Biochemist: The target is a tetratricopeptide repeat protein from Rhizobium: MGRPERGLAAAQIALRINPRHPSWYNYYLSRILFQLGRYSEAAVLLEQRTFDSPIRHPRDMAWRAAAYGHLGRIEEANECGDVFVQAVRTLWIGDPAAGPAEYVDWLVDVSYLREPRDVERLRAGLRLAGLPA

The starting minibinder is: MSRRRRRARSNFKDDDSPSERLADEFYEEFSDALSDGVSPEEFLEETGGEYADDPEVLEVWAAFASAALRIVDPEAFEELLQ

Computed backbone of the complex, before any changes:
Amino acid sequence: MGRPERGLAAAQIALRINPRHPSWYNYYLSRILFQLGRYSEAAVLLEQRTFDSPIRHPRDMAWRAAAYGHLGRIEEANECGDVFVQAVRTLWIGDPAAGPAEYVDWLVDVSYLREPRDVERLRAGLRLAGLPA
Amino acid sequence: MSRRRRRARSNFKDDDSPSERLADEFYEEFSDALSDGVSPEEFLEETGGEYADDPEVLEVWAAFASAALRIVDPEAFEELLQ
Repeated sequence: MGRPERGLAAAQIALRINPRHPSWYNYYLSRILFQLGRYSEAAVLLEQRTFDSPIRHPRDMAWRAAAYGHLGRIEEANECGDVFVQAVRTLWIGDPAAGPAEYVDWLVDVSYLREPRDVERLRAGLRLAGLPA
Repeated sequence: MSRRRRRARSNFKDDDSPSERLADEFYEEFSDALSDGVSPEEFLEETGGEYADDPEVLEVWAAFASAALRIVDPEAFEELLQ
């Protein structure tokens, strides 16, 4: 089943080329972990990304809220959801009548989720966080 | 980038770096591959050789390669960081 030695060799080469991770690394890794249902690990990475300035990271806060939702950490999910809405509202230049439902639609659209089950996994977590997803 | 994504970006005041746009593209490919049952190892094998000539693209590829190892074998990943 598969070729684990080839995957390891490729990763070794990659780390030799770039031993440091870009600033966006934890965001995309958290998205992959979320897709795999590894919500606690995804949440830890998103917490690290958003520690100092949560309001400056609307995408991260939404995925953090969804991860907390799936983990049953509902109070934390609600708090992150509120920050997501506040952050998006601050930066929004679309229809001024838009509200949280439109902000969730924006998140889904910019997240590039081809599979309906991945969209529903995100939306279900956001609903658990109290958002109109 | 899809029409939906371009339209959503026009509603939001945002300025992605070139590196982040490349990362979005790699994420899309990686996520699609995982959904289709391609292992992280197979994905890395199929994509690795194509990026040798562009250092910026190679850097993005390297980040996703290390992420794949971290997902599959976290202990091996930690050993390589040392």

Structural biologist: All structures and binding changes here are computed predictions, not measurements.

Biochemist: Binder N11 lies against target W92 and G94, with backbone hydrogen bonds to I93 and G94; binder A23 touches target W24 and Y28. Judge N11->T + A23->T: does predicted binding drop?

Structural biologist: Yes, steeply. The variant can't be placed reliably, so contacts offer no explanation. Branched threonine may suit either helical position poorly.

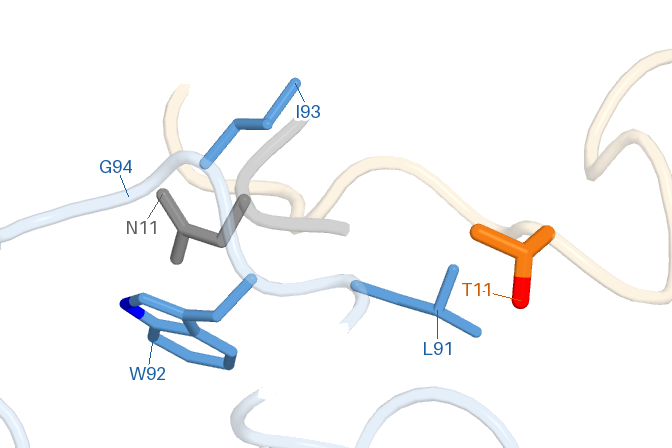
N11->T overlaid on the earlier pose near target L91, W92, I93 and G94, with the old side chain gray, the new orange and the target blue. Throughout, dashed lines are the polar contacts of just the one model drawn; the text goes by what most predictions agree on, which may be fewer bonds.

Biochemist: Binder E41, E59 and A67 meet target G7, N18 (faintly) and Y25, respectively. What happens with E41->I + E59->T + A67->V?

Structural biologist: Predicted binding weakens. I41 finds no lasting partner, T59 only brushes the target, and V67 switches to target L29. Binder S19 and S66 lose hydrogen bonds, perhaps because the bulkier valine disturbs the fit.

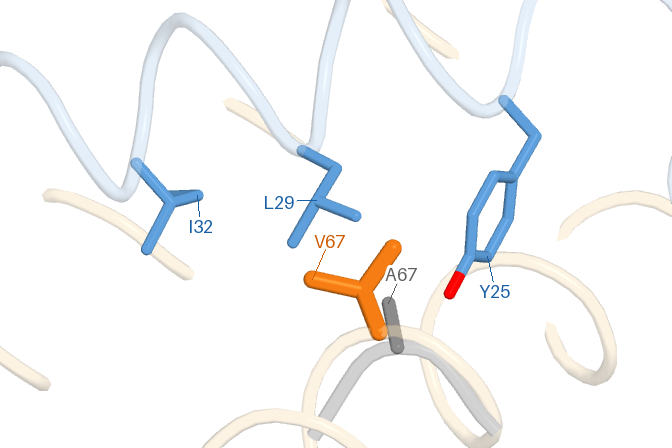
A67->V with target Y25, L29 and I32.

Biochemist: Binder R4 forms a salt bridge with target D109, R5 grazes that region, and S19 hydrogen-bonds to target W24. True or false: R4->K + R5->L + S19->Y costs predicted binding.

Structural biologist: True, heavily. No trustworthy arrangement emerges, so the cause stays open, even though lysine preserves the charge facing target D109.

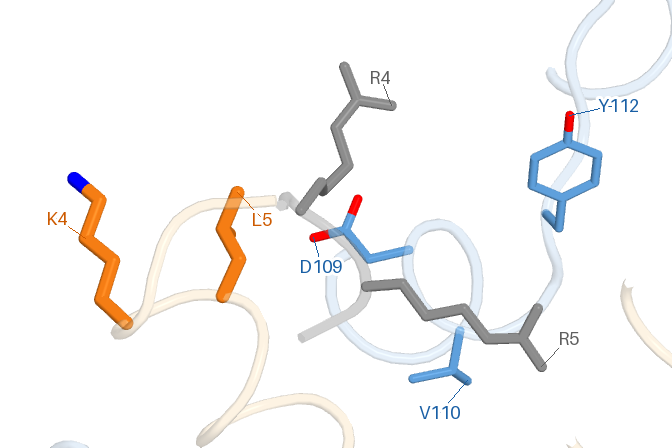
R4->K + R5->L overlaid on the earlier pose near target D109, V110 and Y112.

Biochemist: In the binder's first loop, K13 makes a backbone hydrogen bond with target L91, while D15 has no regular partner. Does predicted binding drop with K13->P + D15->I?

Structural biologist: No, it climbs, and this becomes the parent sequence. The binder shifts: P13 rests on target I55 and L91, and I15 on I55 and R56. Binder F12 also reaches I55, and E20 pairs with target R56. Covering that hydrophobic patch probably outweighs the lost backbone bond.

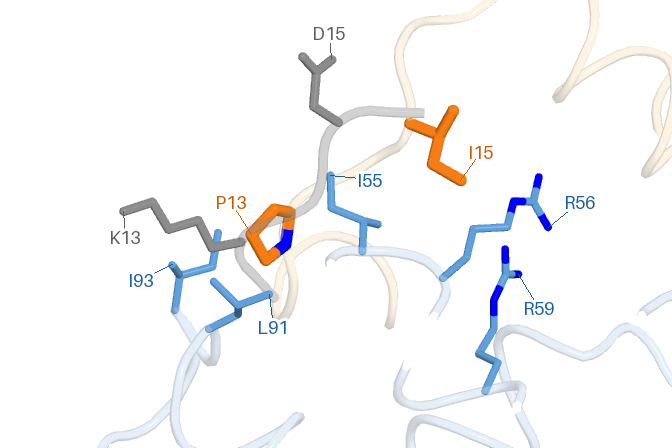
K13->P + D15->I with target I55, R56 and L91.

Biochemist: Binder F12 nestles among target I55, P58, V88, L91, W92 and W106; binder G49 skims target G7. What about F12->V + G49->E?

Structural biologist: Predicted binding gets much weaker. V12 keeps only L91, W92 and W106, while E49 touches target R6. Valine is probably too small for this pocket, though its effect isn't isolated.

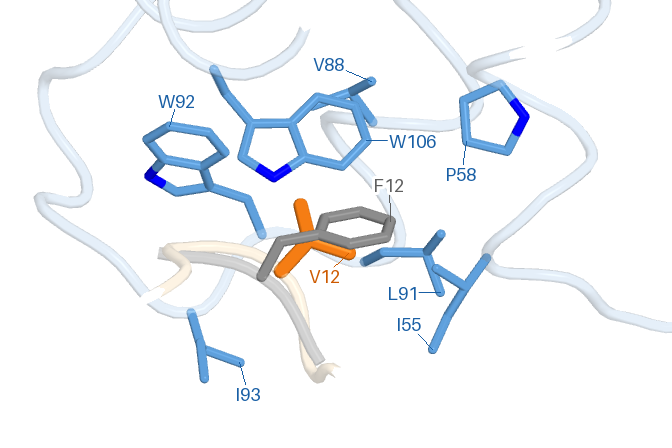
F12->V with target I55, V88, L91 and W106.

Biochemist: Binder Y27 lies against target Y28, R31 and I32, hydrogen-bonding to R31, and G49 again skims target G7. True or false: Y27->F + G49->E costs predicted binding.

Structural biologist: True. F27 keeps those neighbours without the hydrogen bond, and E49 bonds to target R3's backbone. Farther away, binder F12 and P13 leave target I55, which may matter more than either local change.

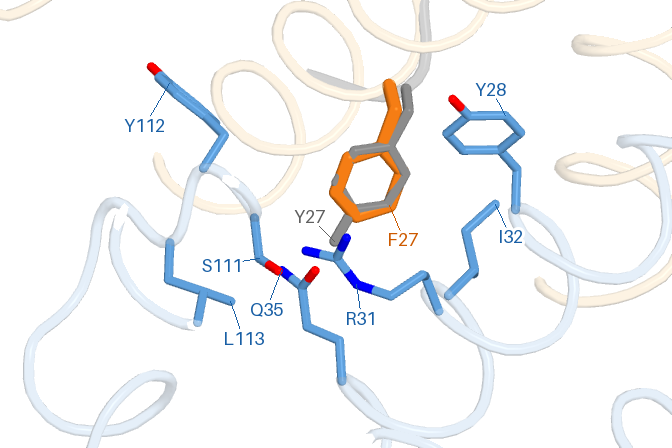
Y27->F with target Y28, R31 and I32.

Biochemist: Binder I15 covers target I55 and R56, and V60's backbone bonds to target Y25. Judge I15->E + V60->I: does predicted binding drop?

Structural biologist: Yes, sharply. The binder moves, I60 meets target W24, and E15 holds nothing despite the nearby arginine. Binder F12 and P13 lose I55 too. Like the original aspartate, glutamate seems a poor match for this patch.

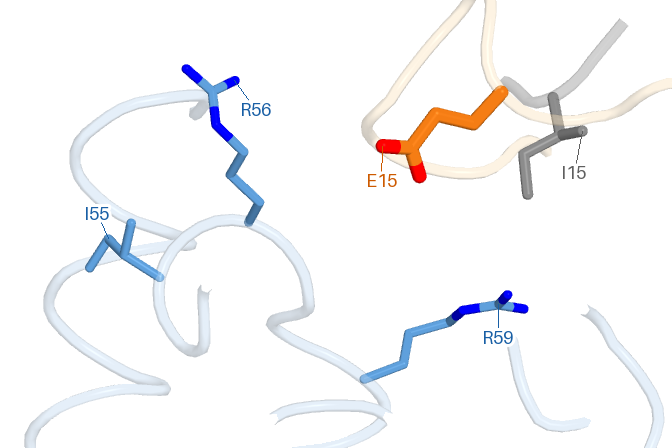
I15->E with target I55, R56 and R59.

Biochemist: Binder S19 now only grazes target W24, G49 skims target G7, and A76 has no consistent contact. What happens with S19->E + G49->E + A76->L?

Structural biologist: Predicted binding improves, giving a new parent sequence. E19 leans on and hydrogen-bonds to target W24, while binder E49 and D53 form salt bridges with target R6. L76 still has no partner. The added polar contacts plausibly help, but G49->E also appeared in two weaker designs, so it guarantees nothing.

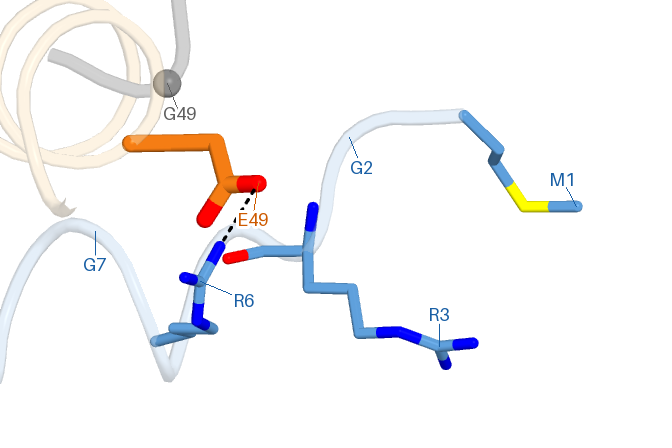
G49->E with target R3, R6 and G7.

Biochemist: Binder E28 touches target Y112, E45 touches target L8, and E49 pairs with target R6. True or false: E28->M + E45->V + E49->Y costs predicted binding.

Structural biologist: True, so the parent stays. M28 keeps Y112, V45 moves to target P4, and Y49 lies along R3 and R6 without the salt bridge. Binder E20's bridge to target R56 also goes. Losing charge pairs with this arginine-rich target probably hurts.

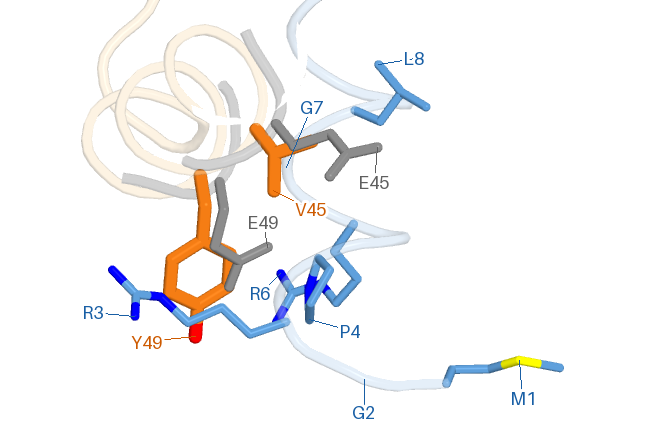
E45->V + E49->Y with target R3, P4, R6 and L8.

Biochemist: Binder Y27 spans target Y28, R31 and I32; binder S35 hydrogen-bonds to target Q35 and touches E115. Does predicted binding drop with Y27->N + S35->A?

Structural biologist: Yes, a long way. N27 retains only target Y28, and A35 loses the hydrogen bond. Asparagine probably can't cover the surface that a ring does.

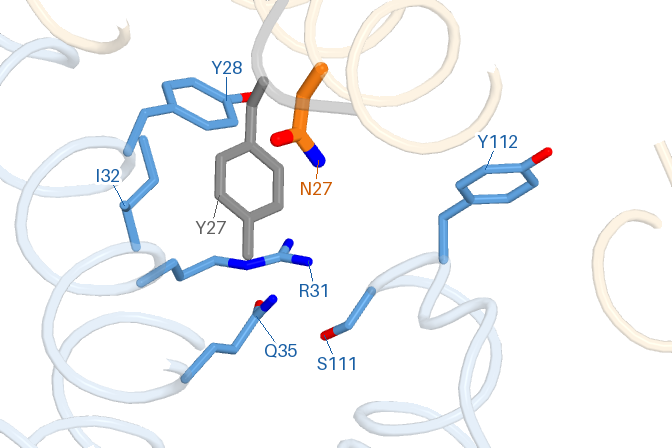
Y27->N with target Y28, R31 and I32.

Biochemist: Binder S35 has that bond to target Q35, and E45 sits against target L8. What happens with S35->A + E45->A?

Structural biologist: Predicted binding weakens. A45 touches target P4 and L8, and A35 keeps E115, but binder positions 31 and 35 both stop bonding to target Q35. That small polar network probably matters.

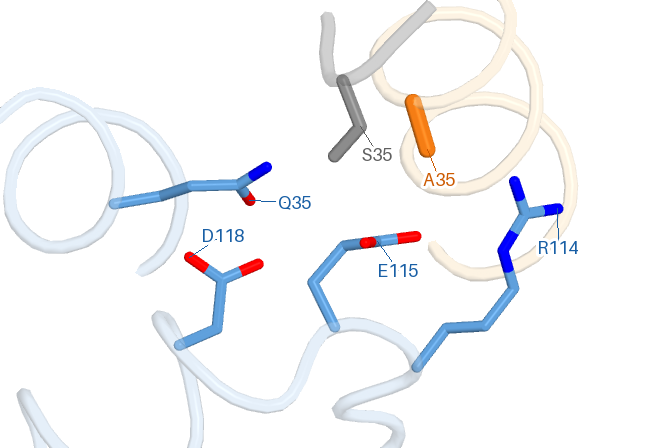
S35->A with target Q35, R114 and E115.

Biochemist: Binder E20 touches target W24 and forms a salt bridge with R56, while Y27 hydrogen-bonds to target R31. True or false: E20->L + Y27->F costs predicted binding.

Structural biologist: True. Both new side chains keep their neighbours, but the salt bridge and hydrogen bond disappear. Leucine's contact with R56 may not compensate for the missing charge.

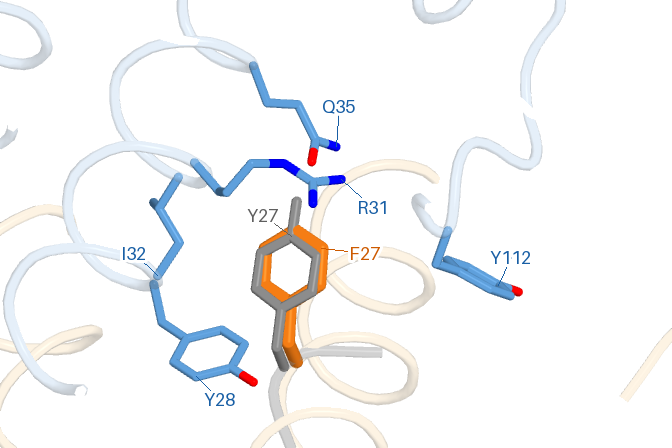
Y27->F with target Y28, R31, I32 and Y112.

Biochemist: Binder P13 rests on target I55 and L91, and D53 pairs with target R6. Judge P13->Y + D53->Y: does predicted binding drop?

Structural biologist: Yes, greatly. Y13 restores the backbone bond to L91, but it and binder F12 lose I55. Y53 trades its salt bridge for contact with target R3. Proline may shape the loop toward I55 better than lysine or tyrosine does.

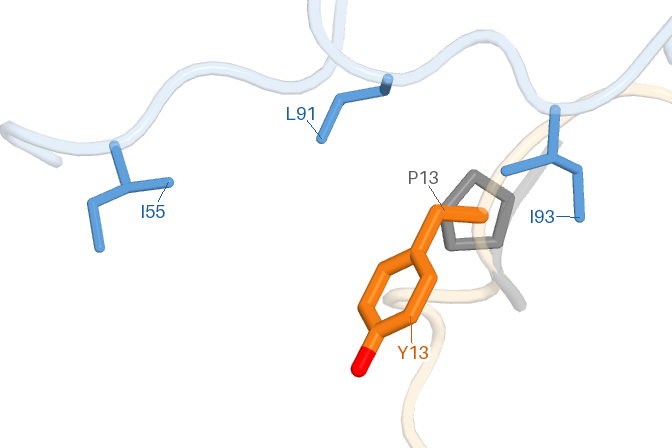
P13->Y with target I55, L91 and I93.

Biochemist: Binder Y27 covers target Y28, R31 and I32, and S31 hydrogen-bonds to target Q35. What about Y27->D + S31->T?

Structural biologist: Predicted binding gets weaker. D27 gains a salt bridge with R31 but gives up I32, as does binder F30. T31 leaves Q35 for target Y112 and R114. One charge pair apparently can't replace the ring's coverage and the serine's bonds.

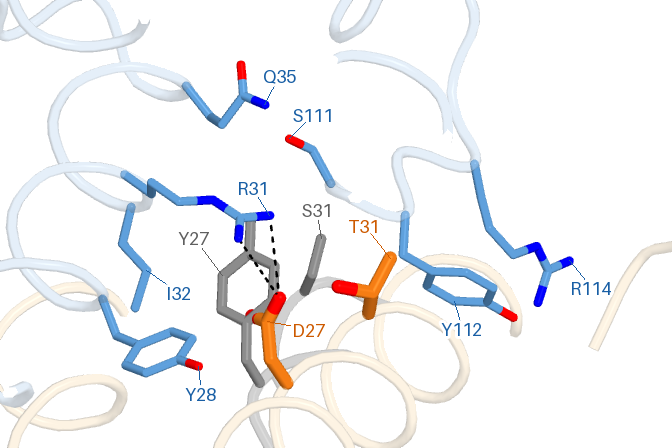
Y27->D + S31->T with target R31, I32, Q35 and Y112.

Biochemist: Binder D32 hydrogen-bonds to target Y112 and pairs with R114; binder F64 lies against target Y28. True or false: D32->L + F64->L costs predicted binding.

Structural biologist: True, a great deal. L32 merely touches R114, and L64 moves to target Y25. Binder D36 also loses its bridge to R114, though E28 gains one. Either the disrupted acidic cluster or the missing ring could be responsible.

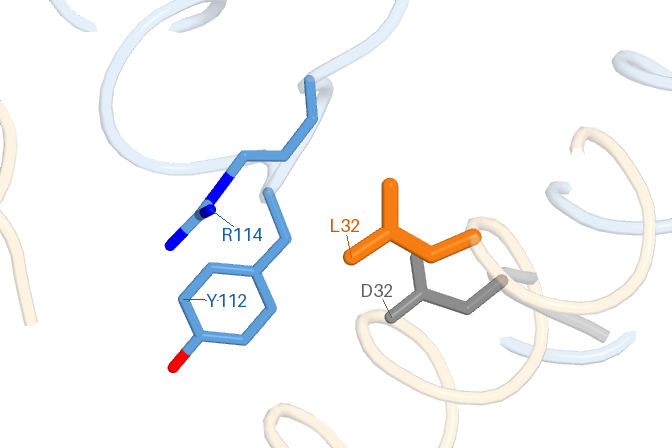
D32->L with target Y112 and R114.

Biochemist: Binder N11 holds the backbone of target I93 and G94, Y27 bonds to target R31, and I71 touches target L29 and L33. Does predicted binding drop with N11->P + Y27->F + I71->V?

Structural biologist: Yes, steeply. P11 keeps the backbone bonds, F27 loses its hydrogen bond, and V71 adds target I32. However, binder R4 and A8 leave target D109, and F12 leaves I55. Proline may distort the end of the first helix.

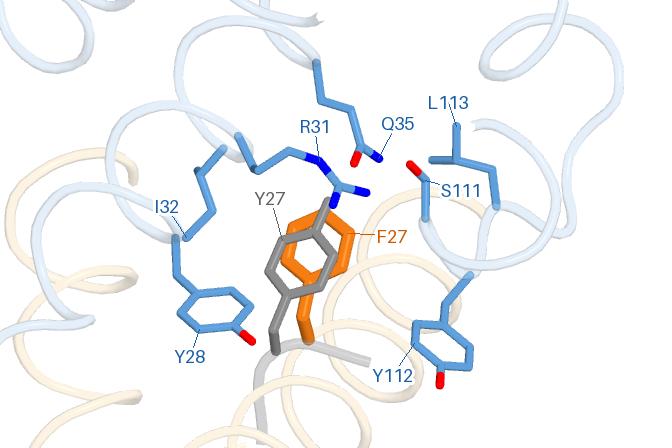
Y27->F with target Y28, R31 and I32.

Biochemist: Binder Y27 sits on target Y28, R31 and I32, while S66 just brushes target L15. What happens with Y27->F + S66->G?

Structural biologist: Predicted binding improves, and both swaps are kept. F27 loses the R31 hydrogen bond but adds target Y112, and G66 still only brushes L15. Binder A23, S31 and E41 gain contacts, so removing the serine side chain may let the helices settle. Y27->F also appeared in three weaker designs, so its effect may depend on the accompanying swaps.

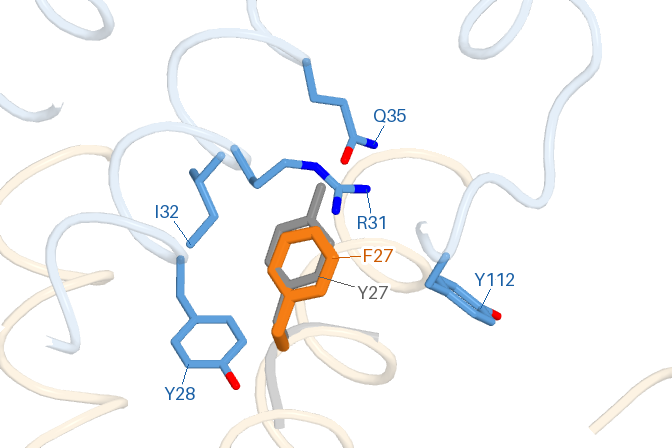
Y27->F with target Y28, R31, I32 and Y112.

Biochemist: Which design comes out best overall?

Structural biologist: That last one, predicted to bind far better than the start. It carries K13->P + D15->I + S19->E + Y27->F + G49->E + S66->G + A76->L: MSRRRRRARSNFPDIDSPEERLADEFFEEFSDALSDGVSPEEFLEETGEEYADDPEVLEVWAAFAGAALRIVDPELFEELLQ

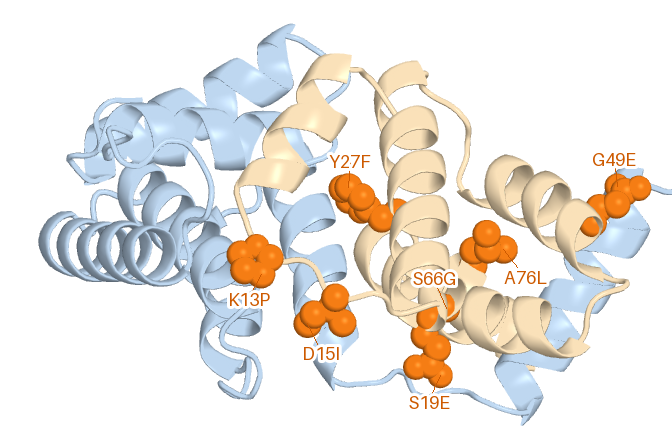
The final complex, with the target pale blue, the binder pale orange and side chains that differ from the start as orange spheres.

Biochemist: What does this target want from a binder?

Structural biologist: The predictions favor a hydrophobic binder loop, with F12 filling the pocket at target V88, L91 and W106, and P13 and I15 joining it over target I55. Binder N11 adds backbone bonds next door. In the second helix, they favor an aromatic ring at binder position 27 across target Y28, R31 and I32, and serines at 31 and 35 for target Q35. Binder F64 and I71 extend the hydrophobic face.

Around that, they favor acids facing the target's arginines: binder E20 for R56 and R59, and D32 and D36 for R114. Binder E49's bridge to target R6 is less certain, since it doesn't persist in the final model.

Every swap came with others, so these preferences are inferences. The predictions argue against shrinking binder positions 12 or 27, putting an acid at 15, replacing paired acids with hydrophobic residues, or pulling the loop off target I55.